# Substitutions in a minibinder against a bacterial oxidoreductase

The target is a bacterial NAD(P)H-dependent oxidoreductase.

Target sequence: MYLIIASSLKSTSRSLILAEAAERSLKSLGREVELIKLRDYPLPFCDGETAYGDPRVSLLAEKIVAAEGILIASPIYNYSINSPLKNLIELTGRNWQEKVVGFLCAAGGASSYMAIMGIASSLMLDFRCLILPKFVYATGNHFEEDRITDEGVEQRITELARSLVRISTAMREYP

Starting minibinder sequence: EPRLFKEFFDQVIAVLLDPEILAGASGEERERRGHIAELVRRDLAAFLRDPEVIENEARRLRR

Here is the predicted structure of the unmutated complex.
């Protein structure tokens, strides 16, 4: 089972469109995949004490632990992933241990393409996550009417999905 | 080429191949981590050659 986390809280979002395309790519590779939207999980802010006990936190933590590999689809705000995703990672902590992780980003302009480096570093340093060197970065020019219209973005989504499967399979098959 | 990005993924590979982890690992685990590192290096090289990535880095440096 692969997991896709769409972290936007908007009812419609470009990062969700990327997540849905990645879901289709993983399914076309014959893989079971679950797409979750953080919009559907109103999590408490991490307070360092009682928030960890919320049943929605436990539910999402179980999905993270069970995942063979994880894709994160996030809008880019202020040269970073959005705050709901950061909060999820704070709440679930060590459940990310040694996960294979890839990113899909939707941003307003081209100059923020390195925005995932902060959270990717945190995942690598705290949890030894294997961060995929391929990632998808898309701006408004790549979309029309809630659809991806750029062939380059579509190809990069397919390549990211293939990389996720290849690398996560290698992690599992050599115990 | 996006130097900061390359440096980050060099660190990802270094964590994967940490000598203290490998010293405690079976021969099969060492081979597995070596294979994964090669897959990561290949994907990184392809990403760094991507014309869109090169252009995005050039735009970032001009800011």

Every structure and binding effect described here is a computational prediction, not a measurement.

## L44D

What happens when binder L44, in helix 3, becomes aspartate?

The substitution is predicted to diminish binding, so the starting sequence remains the working design. Leucine rests against target P133, and a charged group probably suits that nonpolar ring poorly. The variant cannot be placed reliably, so its own contacts are unknown.

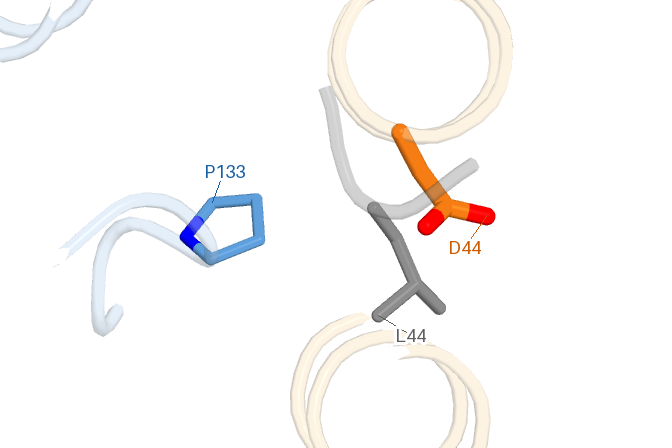
L44D beside target P133, with the old side chain in gray, the new one in orange and the target in blue. Only one of the repeated predictions is pictured each time, with dashes for its possible hydrogen bonds; the text counts only contacts that most of the models share.

## N56K

How does lysine fare in place of binder N56, in helix 4?

Predicted binding stays about the same, and N56 is retained. Asparagine lies against target Y113. Lysine's position is uncertain, but the result suggests that the amide is not essential.

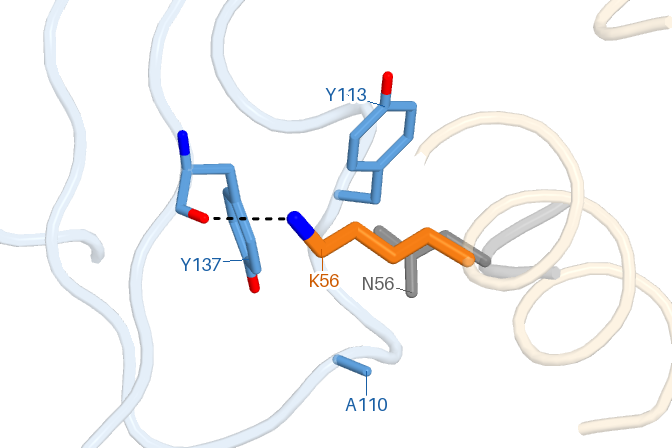
N56K with target A110, Y113 and Y137.

## I36E

What does glutamate do at binder position 36, in helix 3?

I36E is predicted to diminish binding and is set aside. Isoleucine meets target A170 and M171. The variant has no dependable structure, but bringing a charge to these nonpolar residues is probably costly.

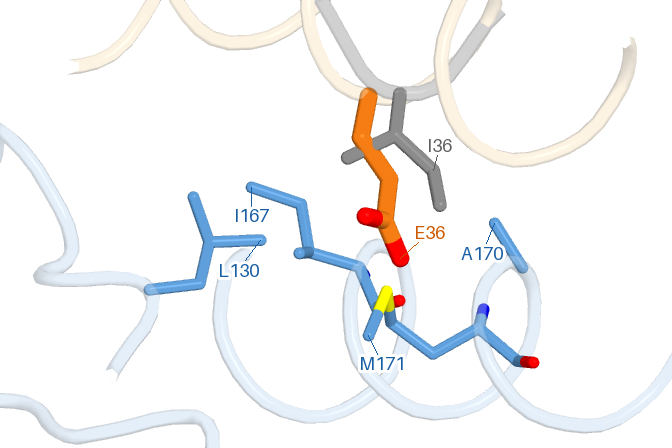
I36E overlaid on the working design's pose, with target L130, I167, A170 and M171.

## F9N

What follows from exchanging binder F9, in helix 1, for asparagine?

Binding is predicted to diminish, so F9 stays. Its ring covers target I131, L132 and P133. A small polar side chain would presumably leave much of that hydrophobic stretch uncovered, though its placement is unresolved.

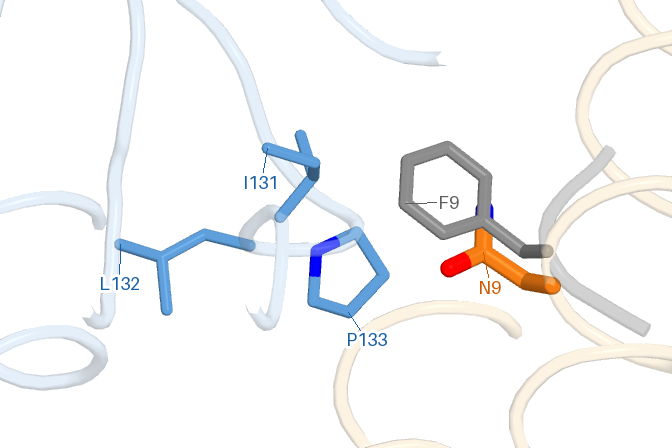
F9N with target I131, L132 and P133.

## D43W

How does tryptophan compare with binder D43, in helix 3?

It is predicted to diminish binding and is dropped. Aspartate touches target P133 and K134, hydrogen-bonds to S163 and forms a salt bridge with R166. Tryptophan's contacts are uncertain, but it lacks the charge and may be too bulky here.

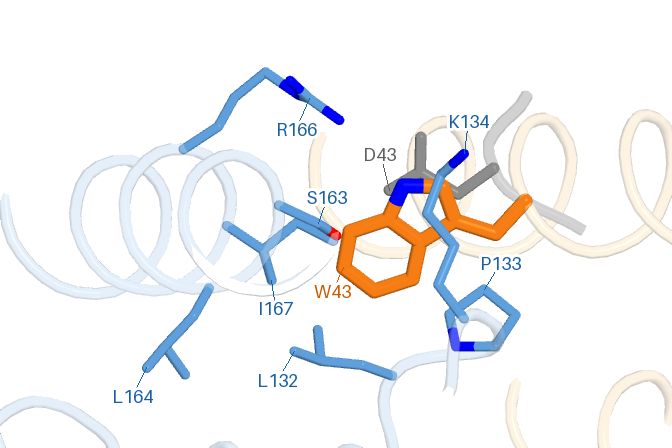
D43W overlaid on the working design's pose, with target residues including P133, K134, S163 and R166.

## I36Y

What if binder I36 becomes tyrosine?

The prediction is diminished binding, leaving the working design unchanged. No reliable pose emerges, but the space that isoleucine occupies beside target A170 and M171 may be too tight for an aromatic ring.

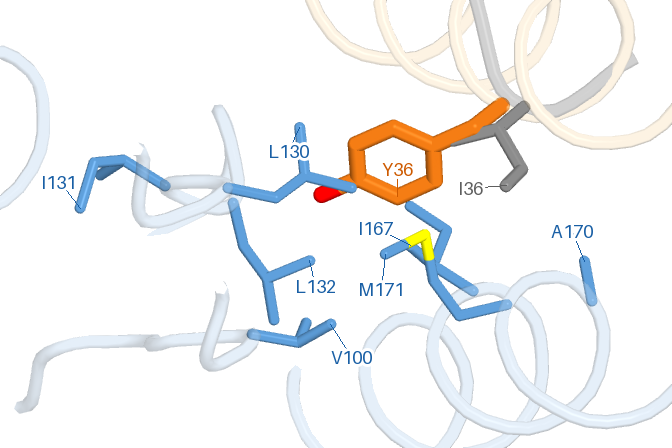
I36Y overlaid on the working design's pose, with target residues including L130, I167, A170 and M171.

## L44V

What is the effect of valine at binder position 44?

L44V makes little difference to predicted binding and is not adopted. Whether valine preserves leucine's contact with target P133 is unclear. Taken with L44D, this round suggests that nonpolar character matters more here than exact shape.

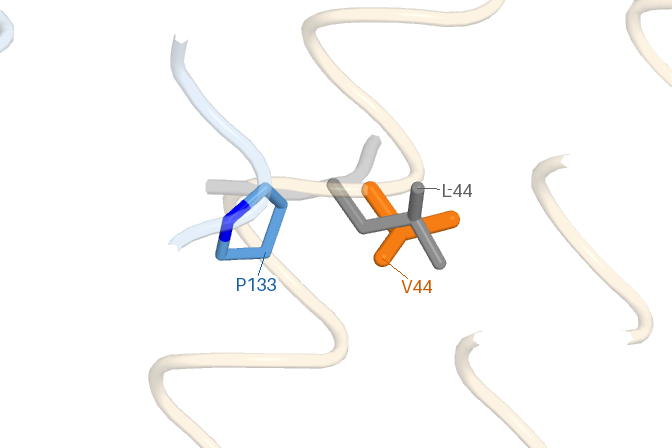
L44V beside target P133.

## V53L

What comes of lengthening binder V53, in helix 4, to leucine?

Binding is predicted to hold roughly steady, so valine remains. It only grazes target Y113. Leucine cannot be positioned with confidence, and nothing indicates that its extra carbon adds useful contact.

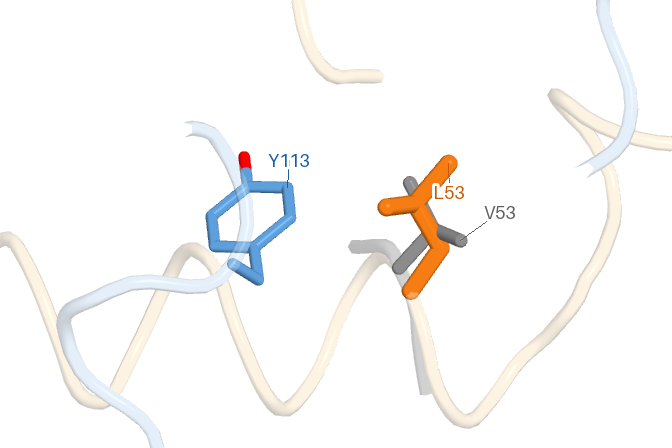
V53L beside target Y113.

## D43V

How does the design respond to valine in place of binder D43?

This substitution is predicted to diminish binding and is discarded. Although its pose is uncertain, valine's side chain can form neither the hydrogen bond to target S163 nor the salt bridge to R166. Since large and small replacements both fare worse, lost polar interactions are a plausible common cause.

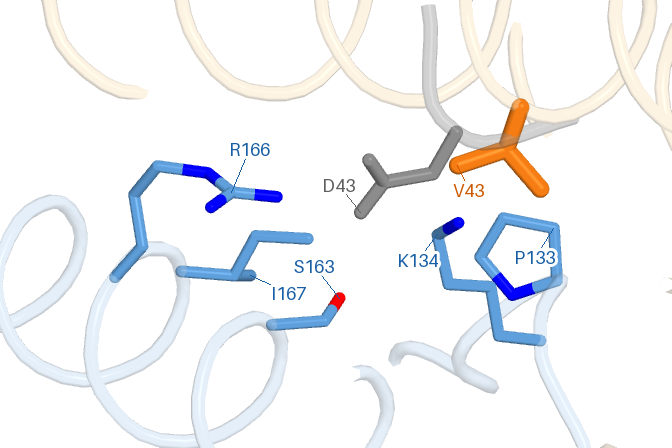
D43V overlaid on the working design's pose, with target P133, K134, S163, R166 and I167.

## E38R

What does reversing the charge of binder E38, in helix 3, do?

E38R leaves predicted binding essentially unchanged and is not carried forward. Neither glutamate nor arginine makes lasting contact with the target, which probably explains the indifference.

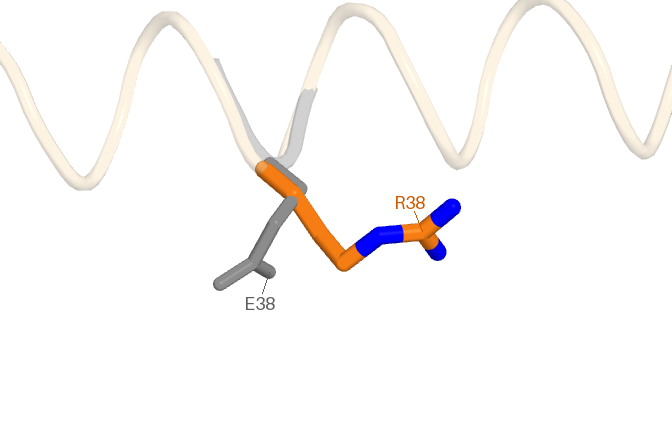
E38R, with no target residue near enough to draw.

## F9W

What happens with tryptophan at binder position 9?

F9W is predicted to diminish binding, and phenylalanine keeps its place against target I131, L132 and P133. The larger ring has no trustworthy placement. Alongside F9N, the result suggests that this site selects for size and shape as well as hydrophobicity.

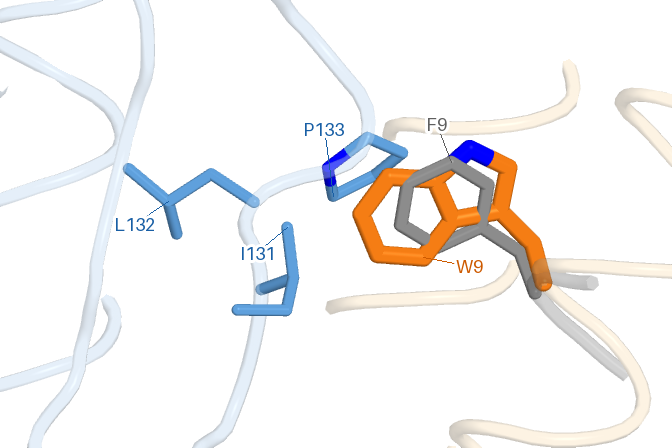
F9W with target I131, L132 and P133.

## I36M

How does methionine compare with binder I36?

Diminished binding is predicted, so methionine is left out. Its contacts are unresolved. It is nonpolar like isoleucine, but its longer, more flexible chain may fit less readily against target A170 and M171.

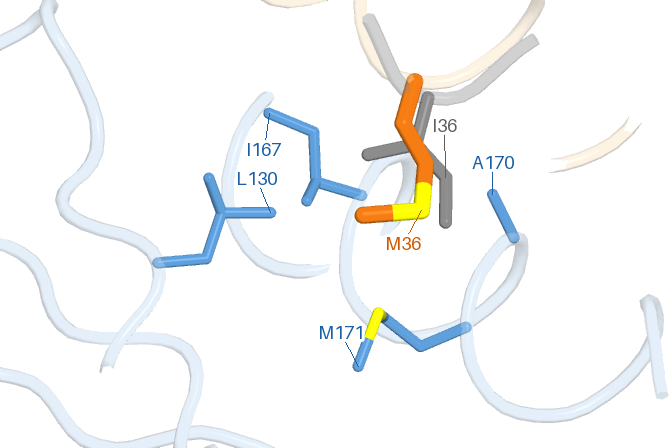
I36M with target L130, I167, A170 and M171.

## L39I

What if binder L39, in helix 3, becomes its isomer isoleucine?

The change is predicted to diminish binding and is not kept. Leucine lies along target R166 and I167. Branching nearer the backbone may disturb that fit or the helix, though there is no dependable pose to confirm either.

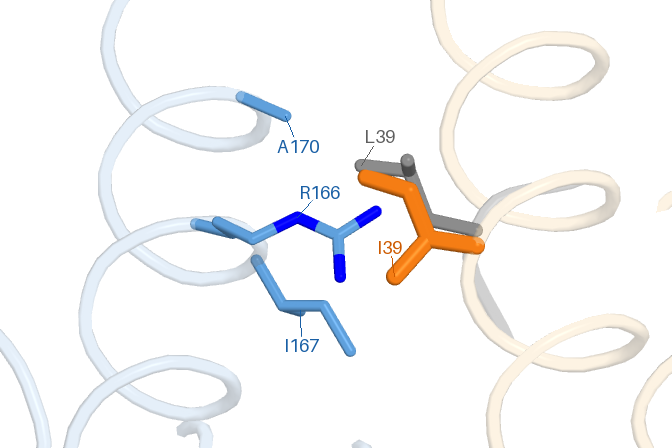
L39I with target R166, I167 and A170.

## E29L

How does leucine fare in place of binder E29, in helix 3?

Binding is predicted to diminish, and E29 stays. Glutamate has no persistent target contact and the variant's pose is uncertain, so contacts do not explain this result.

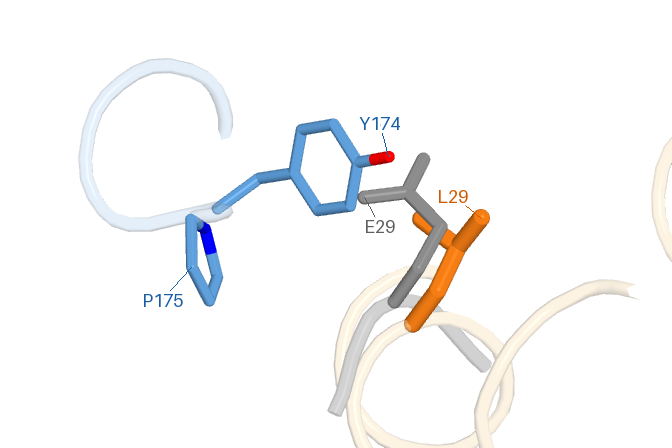
E29L with target Y174 and P175.

## H35Y

What follows from exchanging binder H35, in helix 3, for tyrosine?

H35Y is predicted to boost binding and enters the working design. Histidine only brushes target A170, whereas tyrosine settles against it. The larger ring probably reaches across a gap to cover the alanine's methyl group.

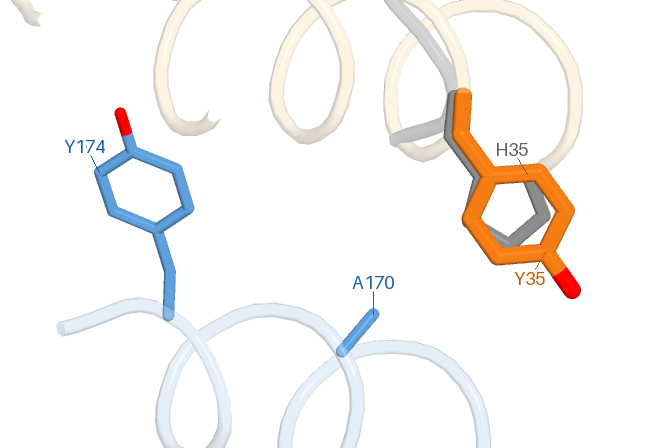
H35Y with target A170 and Y174.

## I36V

What does valine do at binder position 36?

I36V is predicted to boost binding greatly and is carried forward with H35Y. Valine touches target A170 and M171, just as isoleucine does. Elsewhere, binder L16 now meets target M171, and binder E52 gains packing and a hydrogen bond with target Y113. Removing one carbon may let the binder seat more closely, consistent with the poorer results for the longer glutamate, tyrosine and methionine.

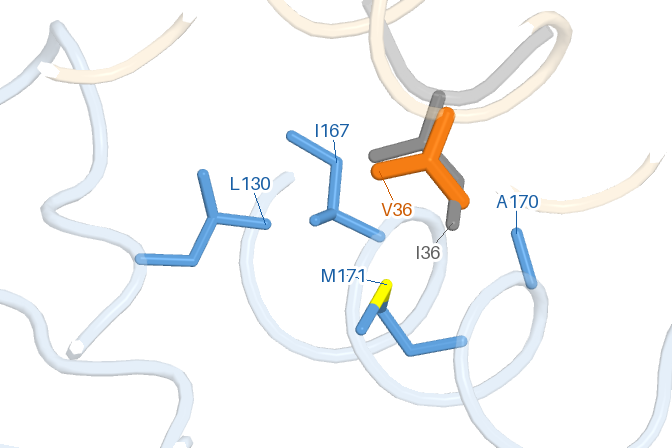
I36V with target L130, I167, A170 and M171.

## F5I

What happens when binder F5, in helix 1, becomes isoleucine?

The substitution is predicted to diminish binding, so F5 is retained. Phenylalanine spans target Y113, M114, M117 and F135, while isoleucine reaches only Y113 and M114. Binder F8 also loses target M124, and binder E52 loses its hydrogen bond to target Y113. These losses apparently outweigh a new contact between binder F47 and target K134, and the easing of a like-charge pairing between binder R42 and target R166.

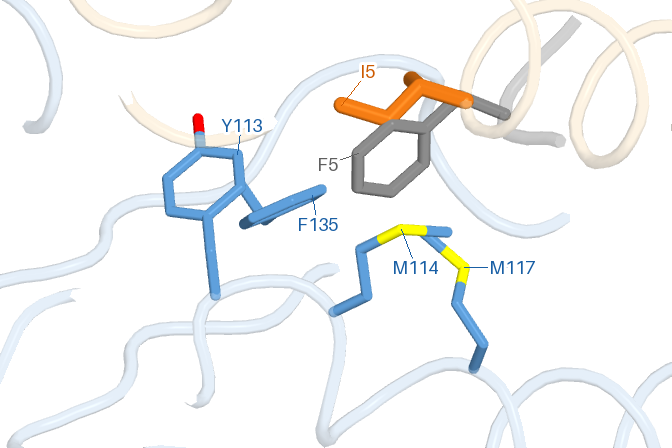
F5I with target Y113, M114, M117 and F135.

## V36A

How does alanine compare with binder V36?

It is predicted to diminish binding sharply, and valine stays. Alanine keeps target M171 but loses A170, and binder E52 loses its packing and hydrogen bond with target Y113. New contacts from binder R32 and R33 to target E173 and M171, respectively, do not compensate. Alanine probably underfills a site with a narrow size preference.

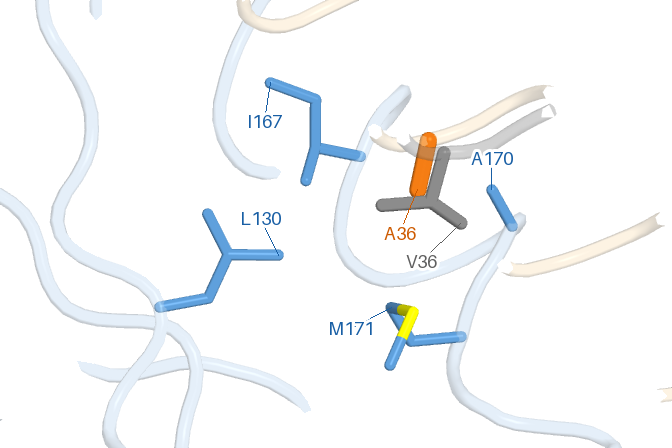
V36A with target L130, I167, A170 and M171.

## R60Y

What is the effect of tyrosine in place of binder R60, in helix 4?

R60Y is predicted to boost binding and joins the working design. Tyrosine keeps arginine's contact with target M114 and adds target Y79. Binder E57 also gains target M114, while binder V53 loses target Y113. An aromatic ring plausibly suits this methionine and tyrosine surface better than a charged group does.

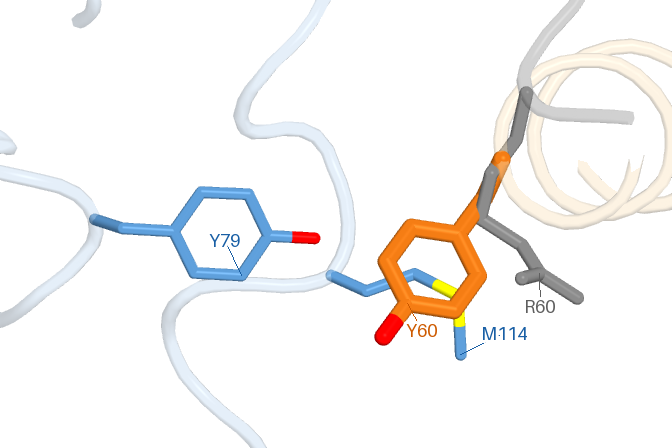
R60Y with target Y79 and M114.

## The resulting design

Which design ranks highest overall?

The one combining H35Y, I36V and R60Y, which is predicted to bind far better than the start and has a confidently modelled interface.

Final sequence: EPRLFKEFFDQVIAVLLDPEILAGASGEERERRGYVAELVRRDLAAFLRDPEVIENEARYLRR

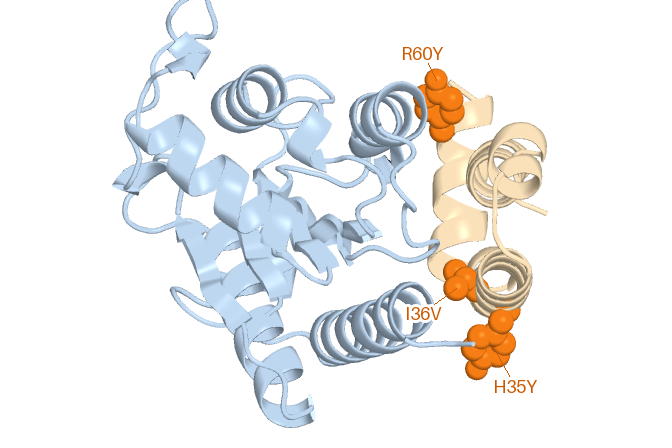
The whole final complex, with the target in pale blue, the binder in pale orange and the side chains changed by H35Y, I36V and R60Y as orange spheres.

## What does this target want from a binder?

The predictions favor a broad, closely fitted hydrophobic face. In binder helix 1, phenylalanine is preferred at position 5, against target Y113, M114, M117 and F135, and at position 9, against target I131 to P133. Binder F8, V12, V40 and F47 extend this face, though no round tests them.

In binder helix 3, they favor valine at 36 against target A170 and M171, leucine at 39, and a nonpolar residue such as leucine or valine at 44. Tyrosine suits binder position 35, beside target A170 and Y174, and position 60, beside target Y79 and M114.

Polar contacts complete the modelled interface. Aspartate is favored at binder position 43, where it hydrogen-bonds to target S163, although its salt bridge to target R166 is absent from the final model. Untested salt bridges link binder D18 to target R128, binder R33 to target E98, and binder D50 and E52 to target R156.

On the binder, the predictions argue against negative charge at 36 or 44, bulky residues or alanine at 36, hydrophobic replacements at 43, isoleucine at 5 or 39, asparagine or tryptophan at 9, and leucine at 29.